The target was the condensin complex subunit 1 C-terminal domain-containing protein from Araneus ventricosus.

Target sequence: MTITLFVLASRDTNIIVRKQIIQSLTNILETYPDNPKAQECWLKCVFPLVQDPENTVQAKVLGVVEEKFLQNMLSDRNEEREALFLLLEKLAHGEYLPYQRYLRKAFKCWQNEKKLK

Starting antibody Fv: VH: QVQLQESGPGLVKPSETLSLTCTVSGGSVDFKRGSWIRQPPGKGLEWIGYIFYPRIISYNPSLKSRVTISVDTAKNQFSLNLNSVTAADTAVYYCARQSHRPGSDIYKYYGMDVWGQGTPVTVSS VL: DIVMTQSPLSLPVTPGEPASMSCRSSQSLLSKRGRQRLDWYLQKPGQSPQLLIYLASNRFSGVSDRFSGSGSGTNFTLKISRVEAEDVGVYYCMQRVSVYPTFGPGTKVDIK

Computed backbone of the complex, before any changes:
Amino acid sequence: MTITLFVLASRDTNIIVRKQIIQSLTNILETYPDNPKAQECWLKCVFPLVQDPENTVQAKVLGVVEEKFLQNMLSDRNEEREALFLLLEKLAHGEYLPYQRYLRKAFKCWQNEKKLK
Amino acid sequence: QVQLQESGPGLVKPSETLSLTCTVSGGSVDFKRGSWIRQPPGKGLEWIGYIFYPRIISYNPSLKSRVTISVDTAKNQFSLNLNSVTAADTAVYYCARQSHRPGSDIYKYYGMDVWGQGTPVTVSS
Amino acid sequence: DIVMTQSPLSLPVTPGEPASMSCRSSQSLLSKRGRQRLDWYLQKPGQSPQLLIYLASNRFSGVSDRFSGSGSGTNFTLKISRVEAEDVGVYYCMQRVSVYPTFGPGTKVDIK
């Protein structure tokens, strides 16, 4: 399935479809965290939905972003820490530099929920 | 073709700081993971710490309070500082790198696949 | 935190015959994604360690097919199908499932 079809599903008017693509691409990335295509699909299709206008979609995305960034940063398991570093490396360069704004959005939400304490 | 070479003083006085440098040739110091390992005389290998360029560091918990690892990209080097040494810190010190290969086999990580020759360090008055 | 043990600590061998050694860990080395995160190193006399086997069973580039690794969870084995004089040295296993890698104490392989 091409990334174009994933982008379309992530922008579908039906919230069930958007939630399904969030879960499916997150499962793929969890299984293959060092796969460049899995990283690309997740960053392009899932990460921006932290700003989704539907609260239940936004909450679902914030949950998976918390796992990938916050929980993995605190892990004592090497593979989880490596998965985080690969995503951070992608966000540090090139076309994904602007995507750092989605991480800032997540931090603001976590501060409001006091998860950073 | 990446090669690593340790350098530094072979003799350090107790309570002083041991400072070692790993010089990288045939590649860049910004590789994914550079490690320091030591081997006391007649004993096994002990991992000291690693740096994932540029600033992600993990230290052996038993040494964490005394150890610092850093990178100098201008000199293509990464370094080890171990403070407040005692005779127990006498060892051969190695630097090593852990590689991964992007492309068709990017999902396979090697262990530490390139090692320096090692540099003996004695802590003595 | 993860304790590695190896047996035997000393392994006298006869050239031409097979040899086997084991490595055990205090915790499973199986990652969430199904990888056994254990490596084997050989340190020949007077030399730096060299990588033999990564992720329990994968031979590193240039390593003889006489070497094979196997095992899962907490119990791992390194085998040499036919020992040669150049195989003398100390064999270390190392876990990298945690962010604090640890080595085993080594198995010293010597000619009888």

All structures and effects on binding described here came from computed predictions of the complex, and none was measured.

The first mutant combined V to D at position L:97 with V to Q at position L:99 (H: and L: mark the antibody's heavy and light chains, target residues have no prefix, and each chain is numbered sequentially). These CDR-L3 valines made backbone-to-backbone hydrogen bonds with target N78 and D76, respectively, and L:V99 also lay against D76, R77 and R81. For this mutant, binding probably deteriorated, and the starting design remained the parent. No reliable binding arrangement emerged, so the edits could not be judged separately, although an added carboxylate may have suited this acidic region poorly.

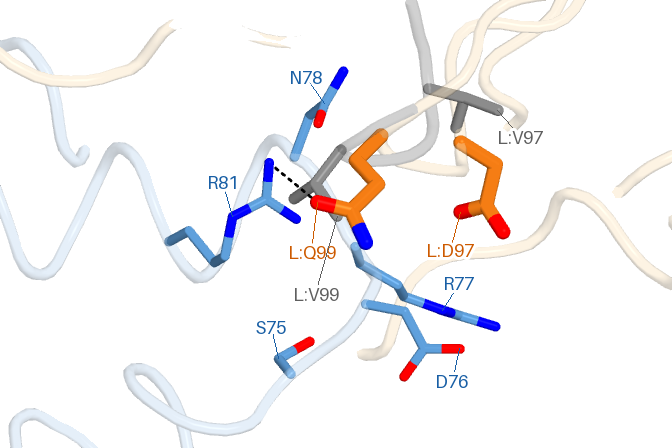
V to D at L:97 and V to Q at L:99, with old side chains in gray, new ones in orange, and target S75, D76, R77, N78 and R81 in blue. Each close-up shows one of several predicted models, with close polar atoms joined by dashes; the text counts only contacts that most of the models share.

R to G at position L:37 removed a CDR-L1 side chain that hydrogen-bonded to N78 and formed salt bridges with E79 and E82. The edit was expected to leave the complex about as stable as before, and it was not kept. Glycine made no lasting contact, and the antibody shifted, with H:F52 replacing H:R33 in packing against E82. That adjustment may have offset the lost charge pairs.

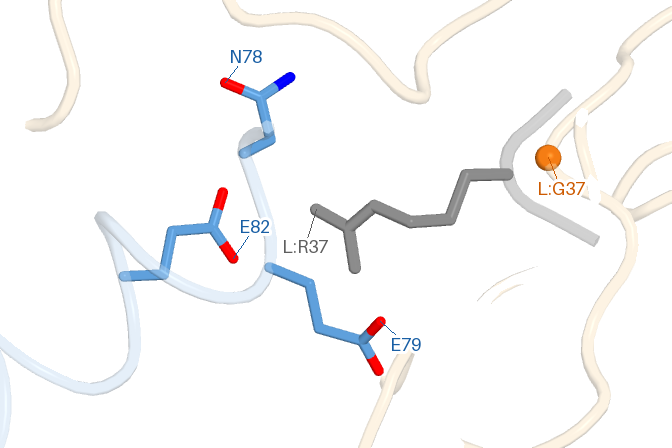
R to G at L:37, beside target N78, E79 and E82.

F to S at position H:31 came with Y to V at position H:109. The phenylalanine had no consistent contact, while the CDR-H3 tyrosine grazed D34 and L86. In predicted binding this mutant outperformed the parent, and both edits were kept. H:S31 remained unengaged, but H:V109 settled against E82. H:R33 gave up packing on E82 and gained a salt bridge to E89, while H:S58 and H:Q98 formed hydrogen bonds with R81 and E82, respectively. Smaller side chains may have let the heavy chain seat more closely.

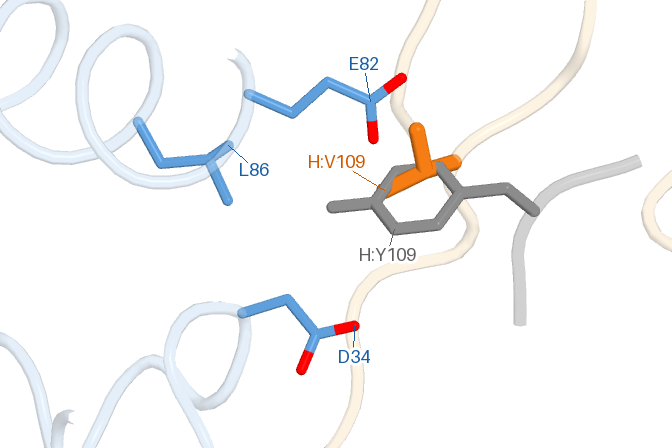
Y to V at H:109, with target D34, E82 and L86.

Y to P at position H:53 replaced a CDR-H2 residue with no stable hold on the target. Of parent and mutant, the better predicted binder was the mutant, which became the new parent. Proline was equally uninvolved, yet H:S31 now touched E89, H:K32 took over the E89 salt bridge from H:R33, and H:R33 replaced L:R37 in bonding to N78. The H:S58 bond to R81 lapsed. The benefit was presumably indirect, perhaps arising from proline's restraint on loop shape.

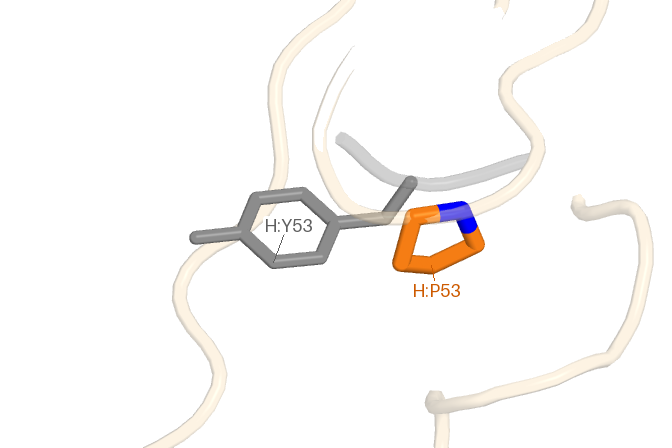
Y to P at H:53, with no target residue near enough to show.

F to L at position H:52 removed a ring resting on F85 and L88. Binding probably deteriorated sharply, and the parent stood. Leucine reached F85 but not L88, and H:R33 and H:Y50 also lost their packing against F85. New contacts from H:K32 and H:I56 apparently could not replace a cluster organized around the broad ring.

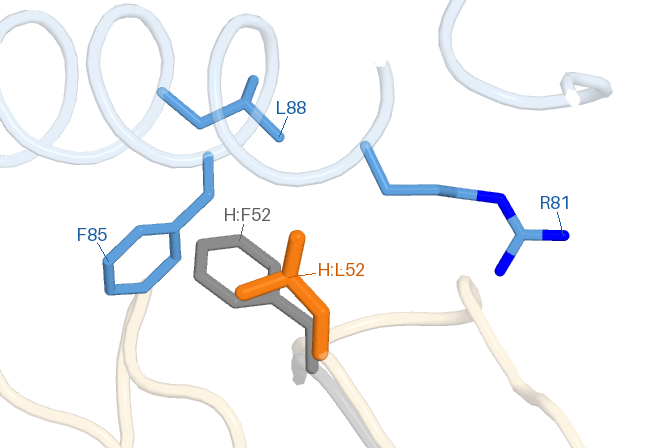
F to L at H:52, facing target R81, F85 and L88.

S to G at position H:31 was paired with D to Y at position H:105. The serine touched E89, and the aspartate's backbone hydrogen-bonded to N35. These edits were expected to weaken the complex and were dropped. H:Y105 preserved the backbone bond, whereas H:G31 only brushed E89. Losing the serine contact was a plausible cause, though a cost from the bulky tyrosine could not be excluded.

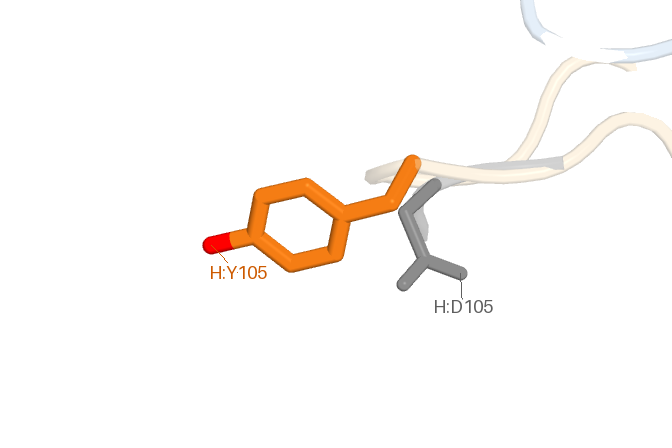
D to Y at H:105, with no target residue within drawing range.

F to M at position H:52 put a flexible chain in place of the ring contacting F85 and L88. The mutant's modelled binding fell below the parent's, so phenylalanine stayed. Methionine reached both partners, but contacts with E82, N35 and Q39 were lost elsewhere. Its reach may explain why it cost less than leucine, while the results for both suggested that the ring's rigid shape mattered as well as its hydrophobicity.

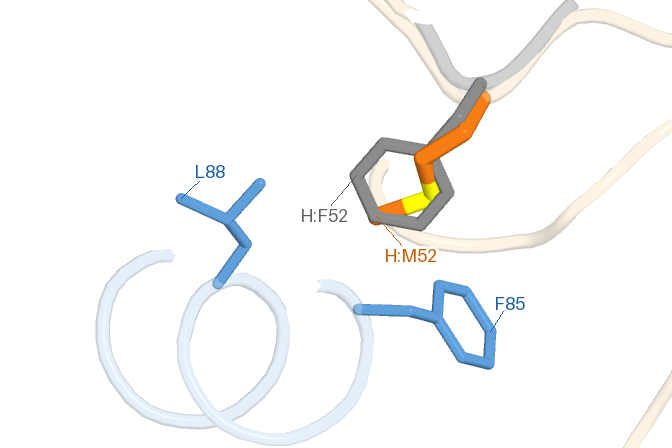
F to M at H:52, against target F85 and L88.

V to Y at position H:109 restored the original residue where valine lay against E82. Of the two designs, the parent was predicted to bind better and was retained. Tyrosine touched E82, F85 and L86, but nearby H:Y107 lost its packing on Q39 and its hydrogen bond to K90. The larger residue seemed to gain contacts at its neighbor's expense, which supported a role for valine in the earlier paired improvement.

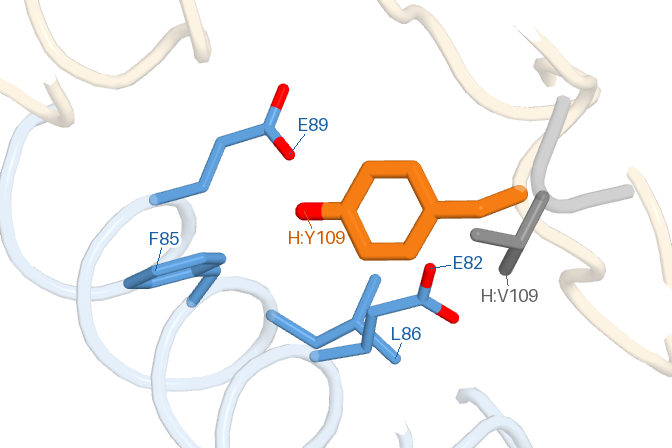
V to Y at H:109, among target E82, F85, L86 and E89.

D to E at position H:105 lengthened the acidic residue whose backbone bonded to N35. Binding probably persisted with little change, and the edit was not adopted. The bond survived, although H:Y107 no longer packed against D34. An interaction made by the main chain presumably had little need for a particular side-chain length.

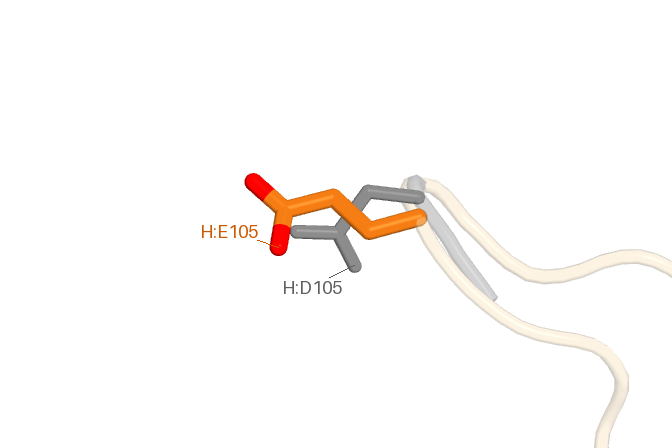
D to E at H:105, with no target residue close enough to appear.

Y to R at position H:50 accompanied R to Q at position L:35. The tyrosine hydrogen-bonded to R81 and leaned on F85, while the arginine paired with D34. Together the edits were expected to weaken the complex greatly, and both were discarded. The antibody could not be placed with confidence. Putting a positive charge near R81 and removing one near D34 were both possible liabilities.

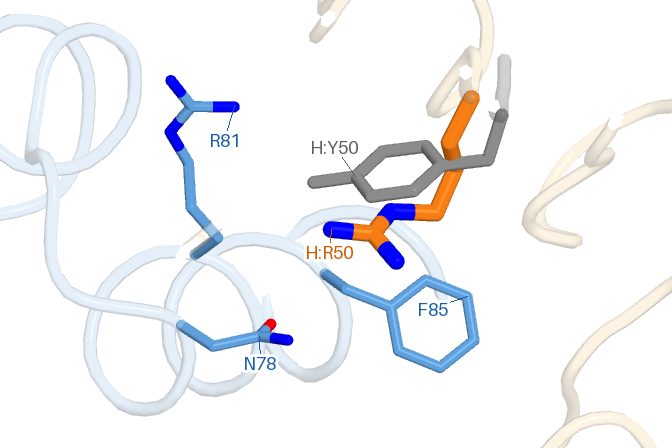
Y to R at H:50, with target N78, R81 and F85.

D to S at position H:30 was combined with V to Y at position H:109. The aspartate had no regular target partner, and the valine touched E82. This mutant underperformed the parent in predicted binding and was set aside. H:S30 stayed unengaged, H:Y109 met E82 and L86, and H:Y107 again lost Q39 and K90. The resemblance to the single tyrosine mutant pointed to H:109 as the likely cause.

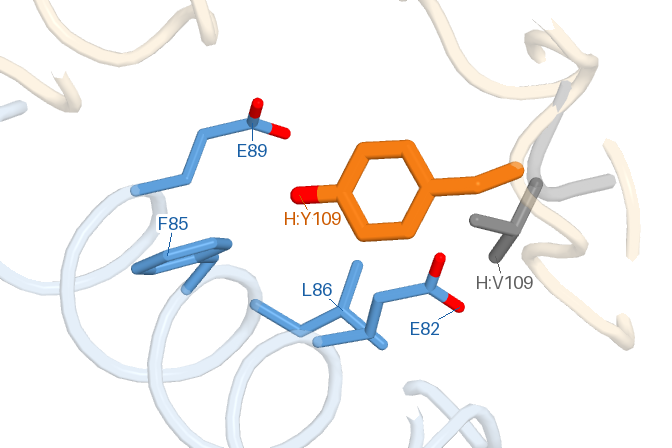
V to Y at H:109, shown with target E82, F85, L86 and E89.

S to L at position L:98 enlarged a residue that only skimmed D76 and N78. Between parent and mutant, the prediction favored the mutant, and leucine was carried forward. It packed against R77, probably using the nonpolar stretch of that arginine's side chain. A close approach between the like charges of L:K32 and R77 also vanished, but that had happened in mutants that brought no gain, leaving the new packing as the likelier explanation.

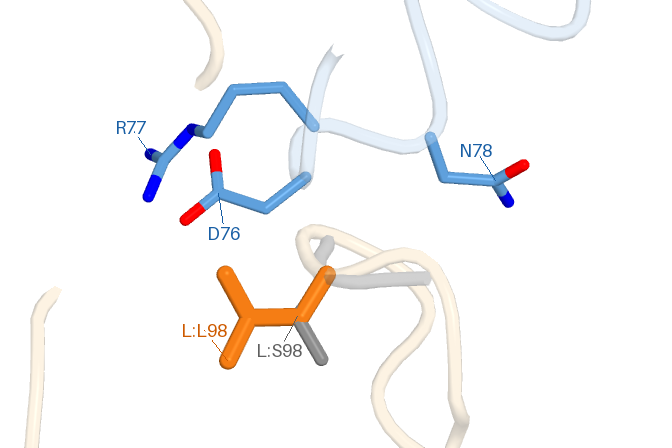
S to L at L:98, alongside target D76, R77 and N78.

R to F at position H:33 came with L to F at position L:98. The arginine hydrogen-bonded to N78, formed a salt bridge with E82 and lay on F85, while the leucine touched R77. For this mutant, binding probably declined, and neither edit was kept. H:F33 retained only the F85 contact, L:F98 covered D76 and R77, and CDR-H3 lost contacts with D34, N35 and Q39. A ring's inability to replace arginine's polar bonds may have contributed, but neither edit was tested alone.

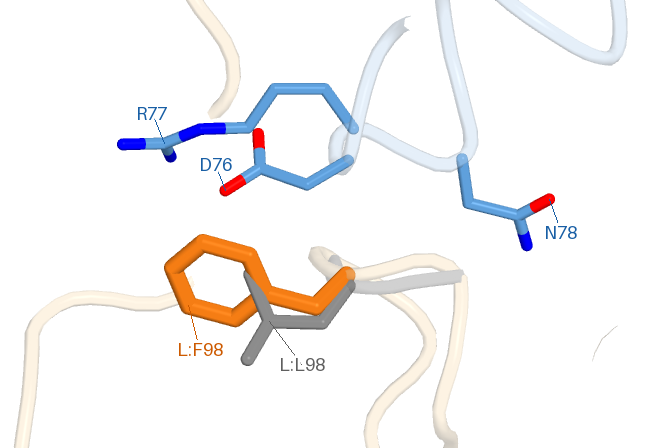
L to F at L:98, near target D76, R77 and N78.

K to H at position L:32 was joined to R to G at position L:37. The lysine formed a salt bridge with E30, and the arginine did so with E79 and E82. The pair was expected to weaken the complex severely, so the parent remained. No dependable model of the complex resulted. Glycine alone had been tolerated in the starting design, suggesting that the trouble lay in the mostly neutral histidine, the combined loss of positive charge, or the changed parent.

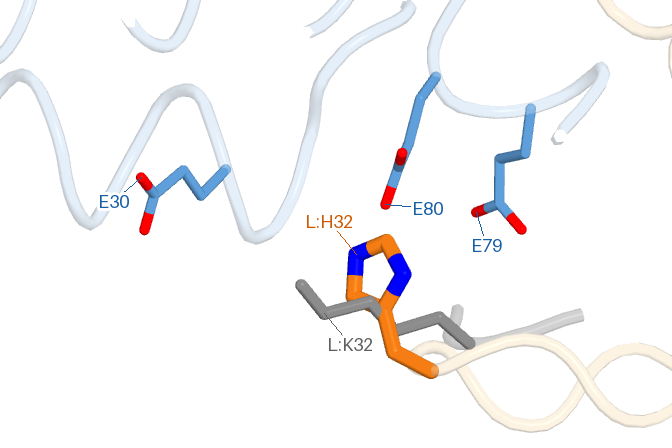
K to H at L:32, with target E30, E79 and E80.

F to L at position H:52 and D to F at position H:105 altered the ring on F85 and L88 and the residue whose backbone held N35. The mutant's computed binding trailed the parent's, and it was not pursued. H:F105 kept the backbone bond and added packing on target Y32, but H:L52 again missed L88, and H:Y50 again left F85. The penalty was smaller than with leucine alone, so the new ring may have compensated in part, although the parents differed.

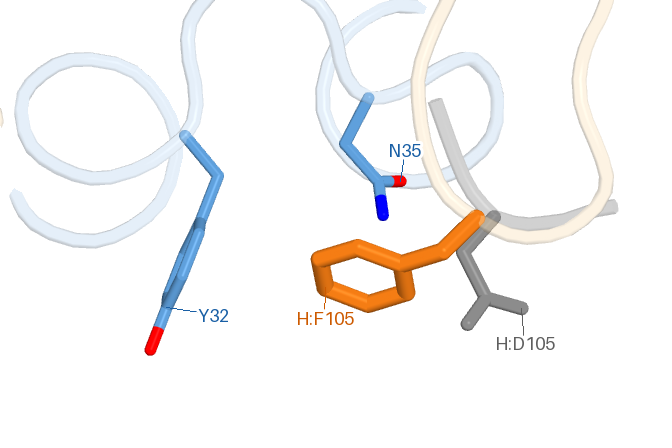
D to F at H:105, beside target Y32 and N35.

R to K at position L:35 was made with R to Y at position L:37. The former arginine paired with D34, and the latter with E79 and E82. Of the two designs, the stronger predicted binder was the mutant, which became the parent. H:V109 gained contact with L86, L:K35 kept the D34 salt bridge, and L:Y37 lay against E79 and E82 while hydrogen-bonding to E82. Tyrosine's mix of packing and hydrogen bonding may have suited these glutamates, but its contribution was not separated from lysine's.

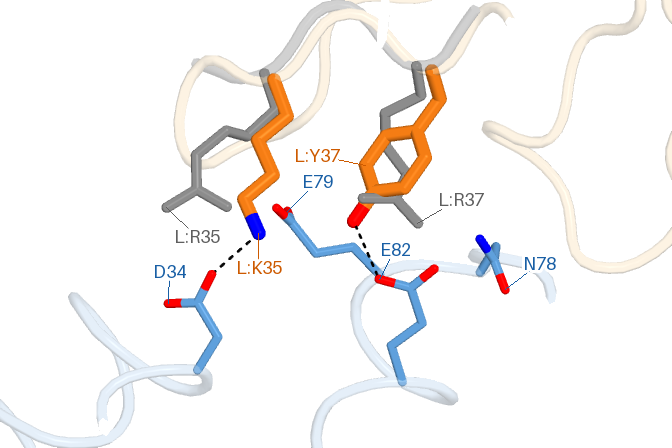
R to K at L:35 and R to Y at L:37, with target D34, N78, E79 and E82.

D to S at position H:105 removed the charge from the residue bonded through its backbone to N35. Binding probably stayed about the same, and aspartate was retained. Serine made only glancing contact with N35 and P36, suggesting that even the backbone bond contributed little.

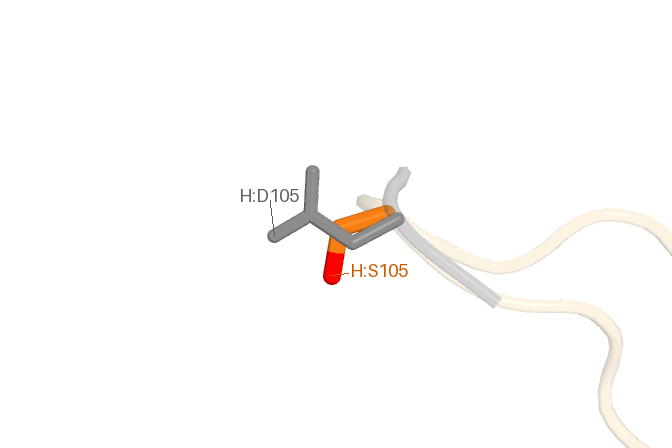
D to S at H:105, with no target residue near enough to be drawn.

The best design overall carried F to S at H:31, Y to P at H:53, Y to V at H:109, R to K at L:35, R to Y at L:37 and S to L at L:98. It was predicted to bind far better than the starting antibody, through a confidently modelled interface.

Final antibody Fv: VH: QVQLQESGPGLVKPSETLSLTCTVSGGSVDSKRGSWIRQPPGKGLEWIGYIFPPRIISYNPSLKSRVTISVDTAKNQFSLNLNSVTAADTAVYYCARQSHRPGSDIYKVYGMDVWGQGTPVTVSS VL: DIVMTQSPLSLPVTPGEPASMSCRSSQSLLSKRGKQYLDWYLQKPGQSPQLLIYLASNRFSGVSDRFSGSGSGTNFTLKISRVEAEDVGVYYCMQRVLVYPTFGPGTKVDIK

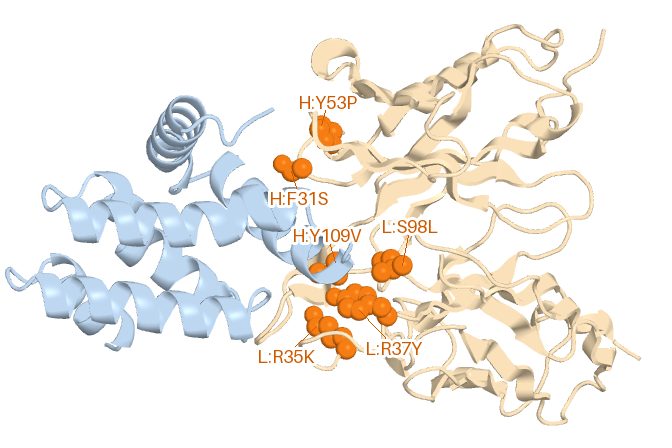
The whole final complex, with the target in pale blue, the antibody in pale orange, and side chains that differ from the start as orange spheres.

The predictions favored a binder that covered the target's hydrophobic patch at F85 and L88 while answering its acidic residues with positive charge. The clearest preference was for phenylalanine at H:52, supported on F85 by H:Y50, H:I56 and H:R33. Basic side chains at H:32 and H:33 met E89 and E82, and those at L:32, L:33 and L:35 engaged E30, D34, E79 and E80. Charge was dispensable at L:37, where the best design used tyrosine. Along the target's D76 to N78 segment, the favored arrangement combined backbone hydrogen bonds from L:V97 and L:V99 with nonpolar packing from L:L98 and L:V99.

The models also preferred a compact valine at H:109, which left H:Y107 on Q39 and K90, and proline at H:53 despite its lack of direct contact, while H:105 accepted aspartate, glutamate or serine. They disfavored leucine or methionine at H:52 and tyrosine at H:109. On the less certain evidence of paired edits, they also argued against glycine at H:31, arginine at H:50, polar replacements for the CDR-L3 valines, and stripping positive charge from H:33, L:32 or L:35.